Side-chain swaps in a nanobody against an actinomycete cupin

An aspartate on a strand of the target, a cupin domain-containing protein from Actinomycetes, sits at the center of this binding site, where all three CDR loops of the starting nanobody meet it. Every structure and every change in binding described here comes from a computer model's assessment of predicted interfaces, and none is measured.

The target sequence: MSDENTGSTGEIQLDNGVFRVTRWTIQPNGVIPMHKHEYEYVVIPMVTDAMHVRNSDGTSIVADLEAGVSYTRAAGSEHEVSNPDGTDDIVFVEVERL

The starting nanobody: EVQLQASGGGLVQAGGSLRLSCAASGSISGLNNAAWYRQSPGKERELVAKSHHGKIHYADSVKGRFTISNDAAKNTVDLQMNSLKPEDTAVYYCNALVRPSPYDPILKIEVWGQGTQVTVSS

The two are predicted to dock like this:
């Protein structure tokens, strides 16, 4: 479901009790608000772009996405993700190991 | 700690040209992921030009007049500004994505330079 107040949408593509696969789209200047990941997950970028990450402790990083170049994140991370000054949608797939 | 230094601003008449440079202190291999922003008084900072993994984007207001480029000899990212208009008057800032660790291919830190004033008189 898209949330027009955030400029991001998450679409669950699969949830079989072992893996949950969600495709995220973040519009230019959109955000996925502060959230905590309960499970370890893989991020699979669908585009080449810069995705901004602000951690709950106030530190900031940039995920320098390349389409098709996947990476992992540990369970327990808590952050906000955004597309500030974006020119295109950021699109990535998250695969959580439940 | 990596720092960026923007330079090349000044006063120029409408129709003139300026070339801005963004230089890194210390060892930054390639300013491949760099951008130029500008901010006019009372307005939010806006993207002017961005280079990211060979993908170049320009704000509509500057297309055809501004060109972003790397200068490998100087280790700078430059912004050539031609056909300047009074509306281009602003403080111009550069930023870049820098690797905090030599082995992290994805996670970067965004670093900002101090601004350089560009004033275009009619």
């Amino acid at each position: 479901m898209s949330d027009e107040n955030t400029g991001s949408t998450g679409e669950i593509q699969l949830d079989n009790g072992v893996f949950r696969v969600t495709r995220w789209t973040i519009q230019p200047n959109g955000v996925i608000p502060m959230h905590k990941h309960e499970y370890e997950y893989v991020v699979i970028p669908m585009v080449t772009d810069a995705m901004h990450v602000r951690n709950s402790d106030g530190t900031s990083i940039v995920a320098d996405l390349e389409a098709g170049v996947s990476y992992t994140r540990a369970a327990g991370s808590e952050h906000e993700v955004s597309n500030p000054d974006g020119t295109d949608d950021i699109v990535f797939v998250e695969v959580e190991r439940l | 700690e990596v720092q960026l230094q923007a330079s090349g601003g000044g006063l120029v008449q409408a129709g003139g040209s300026l070339r801005l440079s963004c230089a890194a202190s210390g060892s930054i291999s390639g300013l491949n992921n760099a951008a130029w922003y500008r901010q006019s008084p009372g307005k939010e900072r806006e993207l002017v030009a961005k280079s990211h993994h060979g993908k170049i984007h320009y704000a509509d207001s500057v297309k055809g007049r501004f060109t972003i480029s790397n200068d490998a000899a100087k280790n700078t990212v430059d912004l050539q500004m031609n056909s300047l208009k009074p509306e281009d008057t602003a403080v111009y800032y550069c930023n870049a994505l820098v690797r905090p660790s030599p082995y992290d291919p994805i996670l970067k830190i965004e670093v900002w330079g101090q601004g350089t004033q560009v004033t275009v008189s009619s």

Numbering runs sequentially along each chain and follows no antibody scheme. The central aspartate is target Asp64. It forms hydrogen bonds with binder Asn33, His52 and His53, and a salt bridge with binder Lys108. CDR3 lies along the same target strand, with backbone hydrogen bonds from binder Ile106 to target Asp64 and from binder Lys108 to target Val62. Each variant is compared with the reference, the best design up to that point.

1. What happens with asparagine in place of His57 in CDR2 and valine in place of Ile106 in CDR3? The pair is predicted to be beneficial and becomes the reference. His57 rests against target Thr87, whereas Asn57 hydrogen-bonds to target Asp88. The smaller Val106 keeps the backbone bond and the contacts with target Ala63 and Tyr71, and also fits against Asp64. Elsewhere, binder Lys55, Leu97 and Glu110 gain contacts with target Thr48, Asp64 and Val62, respectively. This suggests a closer overall fit, though neither swap can be credited alone.

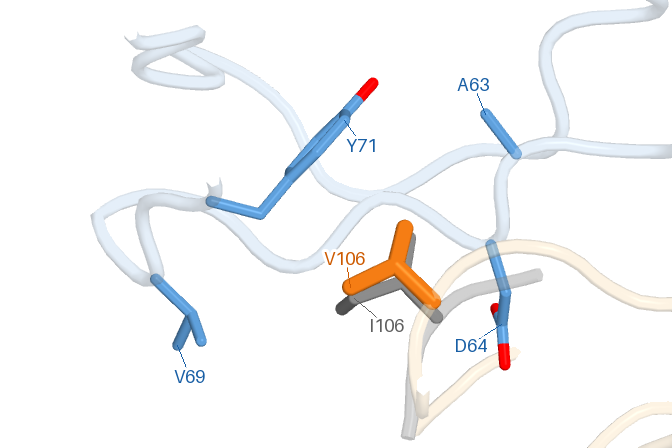
Valine (orange) in place of binder Ile106 (gray), with target Ala63, Asp64, Val69 and Tyr71 in blue. Only one of the repeated predictions is pictured each time, with dashes for its possible hydrogen bonds; some don't hold up in repeat predictions, and the text doesn't count them.

2. How does CDR3 respond to phenylalanine in place of Leu97 and aspartate in place of Glu110? This variant is computed to be strongly unfavorable. In the reference, Leu97 lies against target Val62 and Asp64, and Glu110 also reaches Val62. The variant has no reliable bound arrangement. The ring may crowd the strand, or the shorter acid may fall short of it, but the two effects cannot be separated.

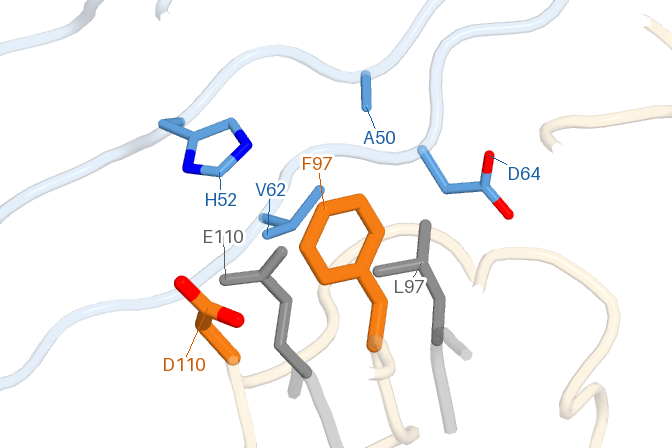
Phenylalanine in place of binder Leu97 and aspartate in place of Glu110, near target Ala50, His52, Val62 and Asp64.

3. What about proline in place of Leu107 in CDR3? It is predicted to be highly deleterious. Leu107 covers target Ile61, Ala63 and Arg73, and with proline the nanobody cannot be placed with confidence. The position lies between the binder residues that pair with the target's backbone, so proline probably both removes hydrophobic contact and distorts the paired stretch.

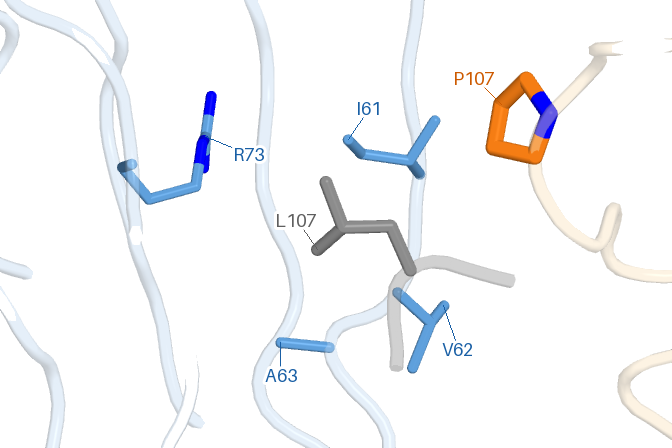
Proline in place of binder Leu107, laid onto the reference pose beside target Ile61, Val62, Ala63 and Arg73.

4. What does proline in place of Asn57 do in CDR2? The swap is predicted to be neutral, and the reference stays. The hydrogen bond to target Asp88 gives way to a glancing touch on Thr87. Binder Lys55, Leu97 and Leu107 also lose their packing against target Thr48, Asp64 and Ala63, respectively. The contacts do not explain why these losses cost so little, but the Asn57 hydrogen bond appears dispensable.

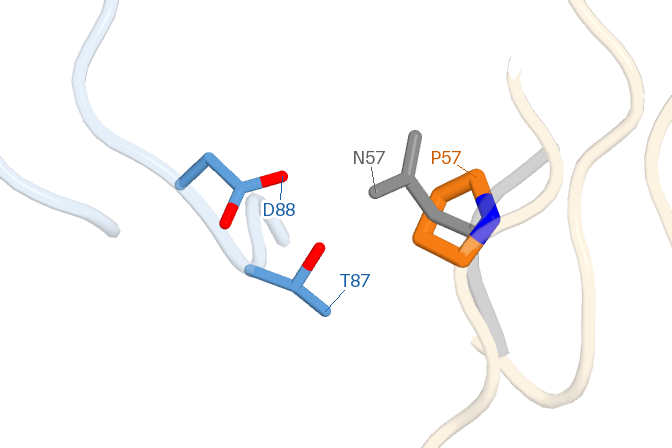
Proline in place of binder Asn57, with target Thr87 and Asp88.

5. How does glycine in place of Leu97 fare? The result is computed to be very unfavorable. Leucine's contacts with target Val62 and Asp64 depend on a side chain that glycine lacks, and no trustworthy pose emerges. Glycine likely leaves a gap at the interface and may also loosen the base of CDR3.

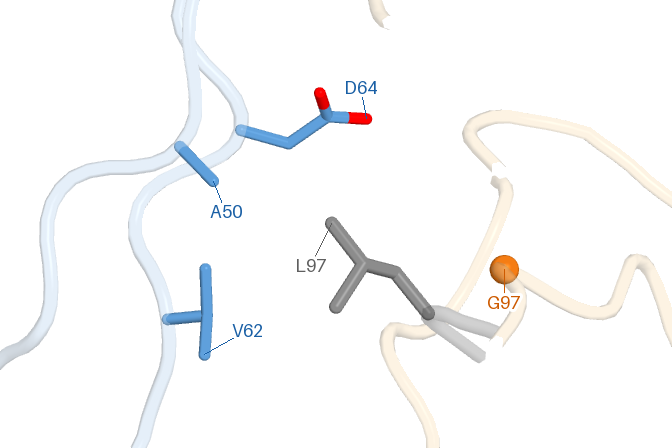
Glycine in place of binder Leu97, overlaid on the reference pose with target Ala50, Val62 and Asp64.

6. What follows from asparagine in place of His53 and methionine in place of Asn57? Together these CDR2 swaps are predicted to be strongly deleterious. His53 nestles against target Thr48, Asp64 and Glu66 and hydrogen-bonds to Asp64, while Asn57 bonds to target Asp88. The variant's placement is uncertain. Since position 57 tolerates proline, losing the histidine ring is the likelier cause, although this variant does not isolate it.

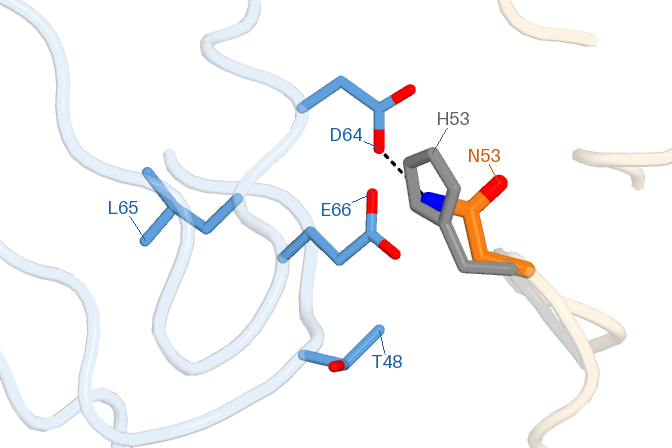
Asparagine in place of binder His53, among target Thr48, Asp64, Leu65 and Glu66.

7. What is the effect of valine in place of Asn57 with tyrosine in place of Val106? The combination is computed to be unfavorable. Val57 trades the hydrogen bond with target Asp88 for contact with Thr87. Tyr106 keeps its backbone bond and touches target Tyr71, but no longer packs against Ala63 or Asp64. Binder Leu97 also loses target Asp64, and binder Leu107 loses target Arg73. The bulky ring may shift CDR3 on the strand, though either swap could contribute.

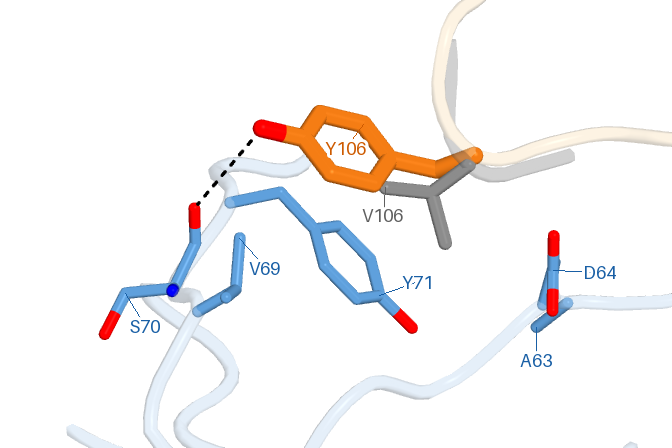
Tyrosine in place of binder Val106, near target Ala63, Asp64, Val69, Ser70 and Tyr71.

8. What comes of threonine in place of Asn33 in CDR1? This swap is predicted to be beneficial and is carried forward. Asn33 hydrogen-bonds to target Asp64, whereas Thr33 only grazes it, so the contacts do not account for the gain. Perhaps that aspartate has enough other partners, and the branched threonine better supports the nanobody's local shape.

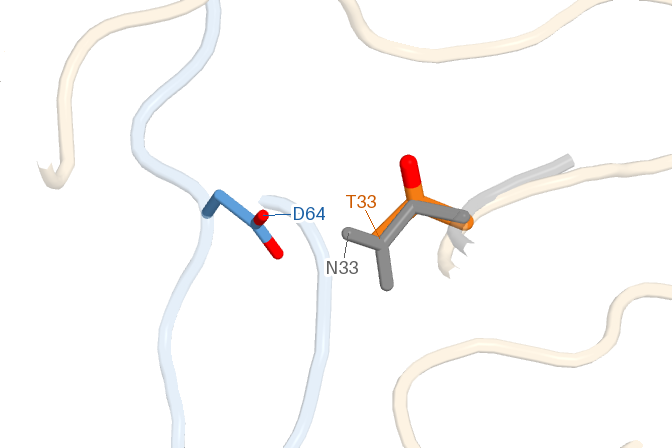
Threonine in place of binder Asn33, next to target Asp64.

9. How do arginine in place of Lys50 in CDR2 and aspartate in place of Leu107 work out? They are predicted to be deleterious as a pair. In the current reference, Lys50 forms salt bridges with target Asp49 and Asp85, and Arg50 retains only the one to Asp49. Asp107 still touches target Ile61 and gains a salt bridge with Arg73, but loses Ala63. The new charge pair apparently fails to repay what is lost across the two positions.

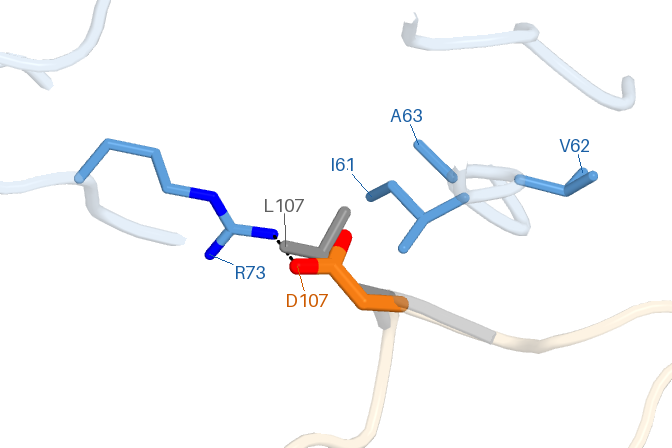
Aspartate in place of binder Leu107, with target Ile61, Val62, Ala63 and Arg73.

10. What does threonine in place of Ile28 do in CDR1? It is predicted to be neutral and is not kept. Neither side chain makes lasting contact with the target, which is consistent with this position accepting either a hydrophobic or a small polar residue.

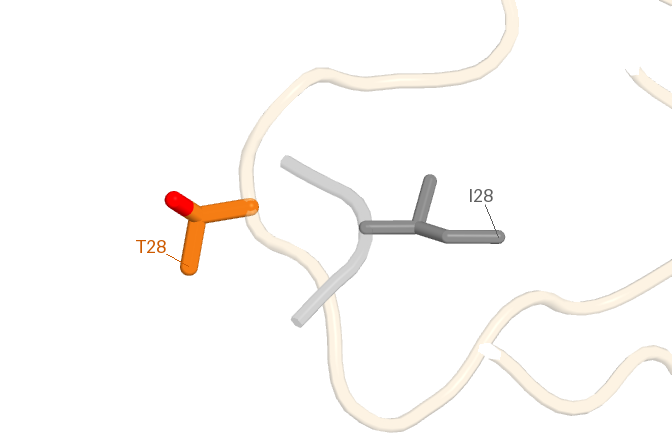
Threonine in place of binder Ile28, with the earlier binder laid onto the new pose and no target residue close enough to draw.

11. What happens in CDR3 with proline in place of Leu107 and arginine in place of Ile109? The variant is computed to be highly unfavorable. In the reference, Leu107 sits against target Ile61 and Ala63, while Ile109 merely brushes Ile61. After the swaps, no dependable complex is found. Proline's earlier result makes it the main suspect and leaves the arginine's own effect unknown.

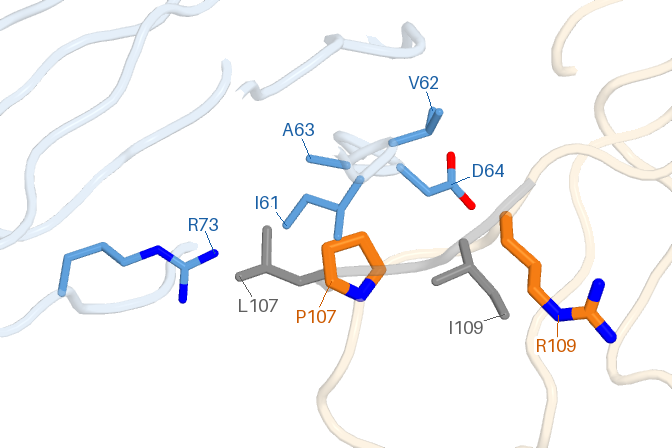
Proline in place of binder Leu107 and arginine in place of Ile109, beside target Ile61 through Asp64 and Arg73.

12. How does proline in place of Leu107 fare alone, now that the reference carries Thr33? Again it is predicted to be strongly deleterious. The leucine that meets target Ile61 and Ala63 is gone, and the binding pose is unresolved. Proline is therefore enough to produce a large predicted loss without any swap at position 109.

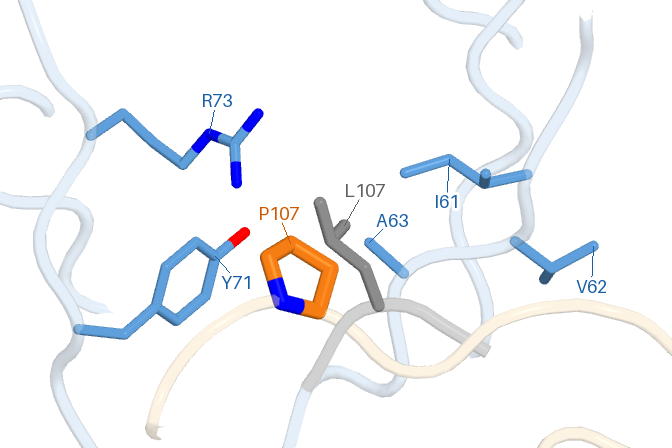
Proline in place of binder Leu107, near target Ile61, Val62, Ala63, Tyr71 and Arg73.

13. What about histidine in place of Lys50? This swap is computed to be very unfavorable. Lysine extends a positive charge to target Asp49 and Asp85, and the histidine variant has no convincing pose. Histidine is shorter and mostly uncharged at neutral pH, so it probably cannot sustain those salt bridges.

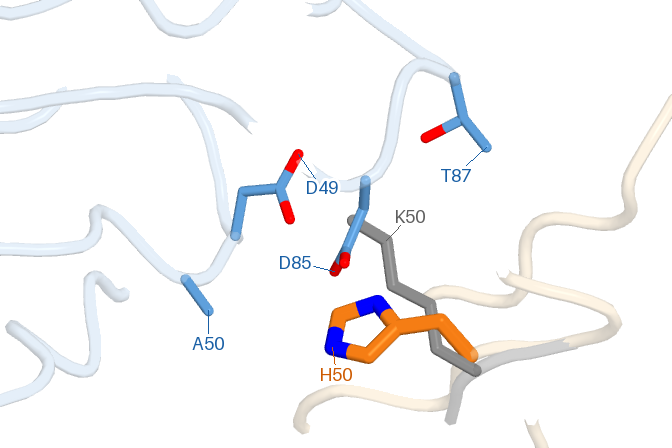
Histidine in place of binder Lys50, laid onto the reference pose with target Asp49, Ala50, Asp85 and Thr87.

14. What results from aspartate in place of His53? The effect is predicted to be severely deleterious. Histidine lies against target Thr48, Asp64 and Glu66, with a hydrogen bond to Asp64, and without it the nanobody cannot be reliably positioned. Aspartate would bring a negative charge next to two target acids, making repulsion plausible. The earlier variant containing asparagine here suggests that the ring itself may matter too.

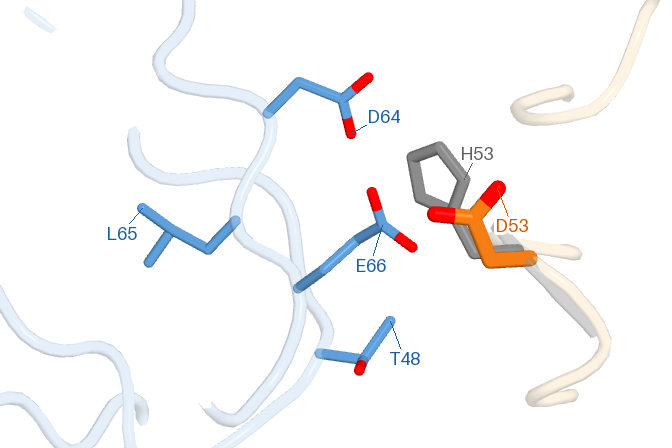
Aspartate in place of binder His53, overlaid on the reference pose with target Thr48, Asp64, Leu65 and Glu66.

15. How does CDR3 respond to isoleucine in place of Pro100? The swap is computed to be favorable and joins the reference. Proline has no persistent target contact, whereas isoleucine reaches target Ile61. The meeting of these hydrophobic side chains may help, as may freeing the loop from proline's backbone constraint.

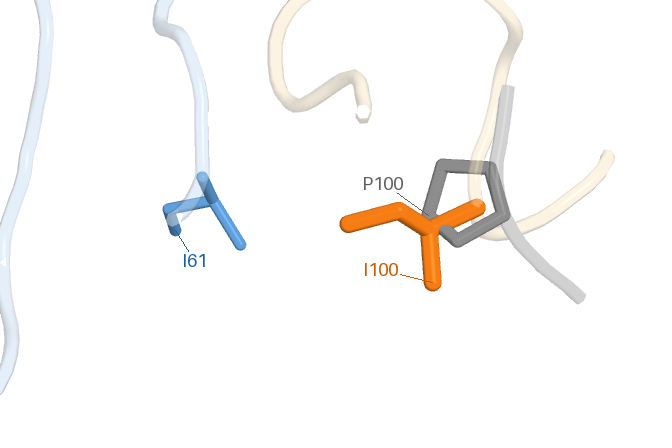
Isoleucine in place of binder Pro100, with target Ile61.

16. What follows from threonine in place of Ile28 together with arginine in place of Ile109? This variant is predicted to be beneficial, and both swaps are carried forward. Neither position holds a stable target contact before or after, so direct contacts offer no explanation. Added positive charge might suit the acidic target. The neutral result for Thr28 alone points toward the arginine, but it comes from an earlier reference and does not settle the credit.

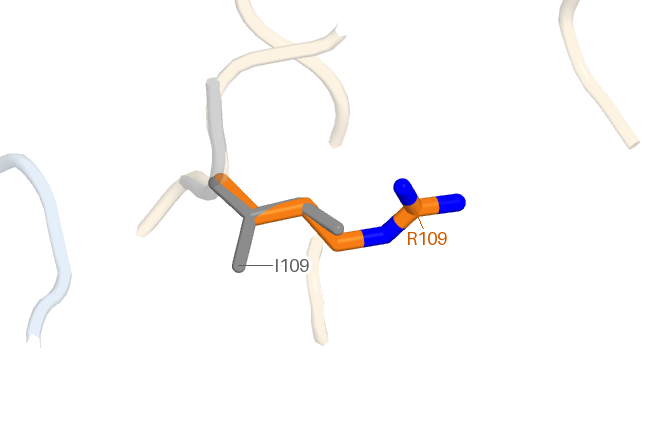
Arginine in place of binder Ile109, with no target residue near enough to show.

17. What is the effect of valine in place of Ile100? It is predicted to be neutral, so isoleucine stays. The shorter valine loses steady contact with target Ile61 at no evident cost. The earlier gain here may thus owe more to replacing proline with a branched, strand-friendly residue than to that particular contact.

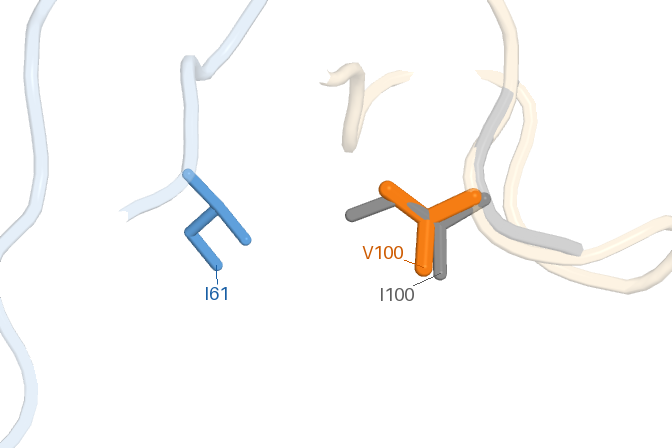
Valine in place of binder Ile100, with target Ile61.

18. What comes of aspartate in place of Leu97? The swap is computed to be strongly unfavorable. Leucine rests on target Val62 and Asp64, and the aspartate variant yields no credible bound pose. A carboxylate here would face both a hydrophobic side chain and another acid. Taken with the glycine and phenylalanine variants, this suggests a need for a nonpolar side chain of about leucine's size.

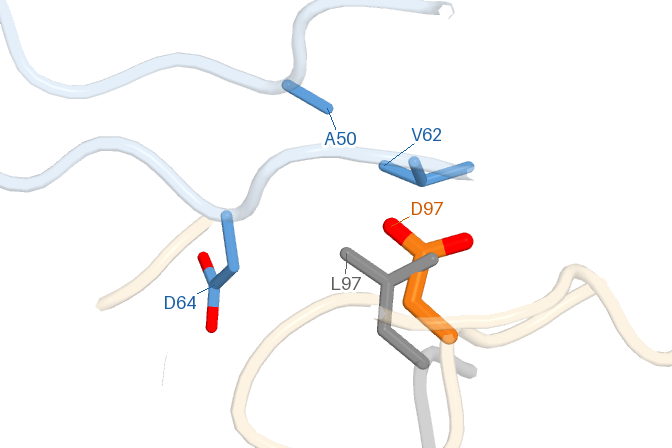
Aspartate in place of binder Leu97, near target Ala50, Val62 and Asp64.

The best design overall is variant 16: EVQLQASGGGLVQAGGSLRLSCAASGSTSGLNTAAWYRQSPGKERELVAKSHHGKINYADSVKGRFTISNDAAKNTVDLQMNSLKPEDTAVYYCNALVRISPYDPVLKREVWGQGTQVTVSS

It carries Thr28, Thr33, Asn57, Ile100, Val106 and Arg109. It is computed to be far more favorable than the starting nanobody, and its interface is predicted with confidence.

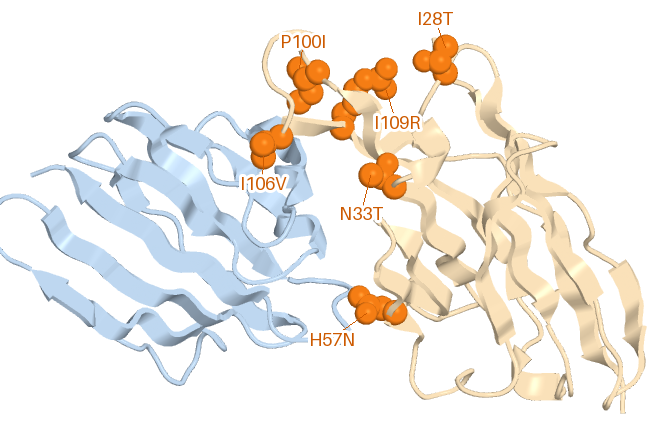
The whole final complex, with the target in pale blue, the binder in pale orange and the side chains that differ from the start as orange spheres.

The predictions favor a binder whose CDR3 pairs with the target strand from Ile61 to Asp64. Binder Val106 and Lys108 supply the backbone hydrogen bonds, and Lys108 adds a salt bridge to target Asp64. Aliphatic side chains suit this surface: leucine at binder positions 97 and 107, a compact residue such as valine at 106, and isoleucine or valine at 100. In the final model, binder Asp104 also pairs with target Arg73.

Around the target's acidic residues, the predictions favor keeping binder His53 against target Asp64 and Glu66, and binder Lys50 against target Asp49. Binder Lys55 and Tyr37 meet target Asp88 and Asp85, respectively, though no variant tests them. Binder positions 28 and 57 appear more tolerant, and threonine is preferred to asparagine at 33.

The swaps to avoid, on these predictions, are proline at binder position 107, glycine or aspartate at 97, aspartate at 53 and histidine at 50. Aromatic rings at 97 and 106, asparagine at 53 and aspartate at 107 also call for caution, although each appears only alongside another swap.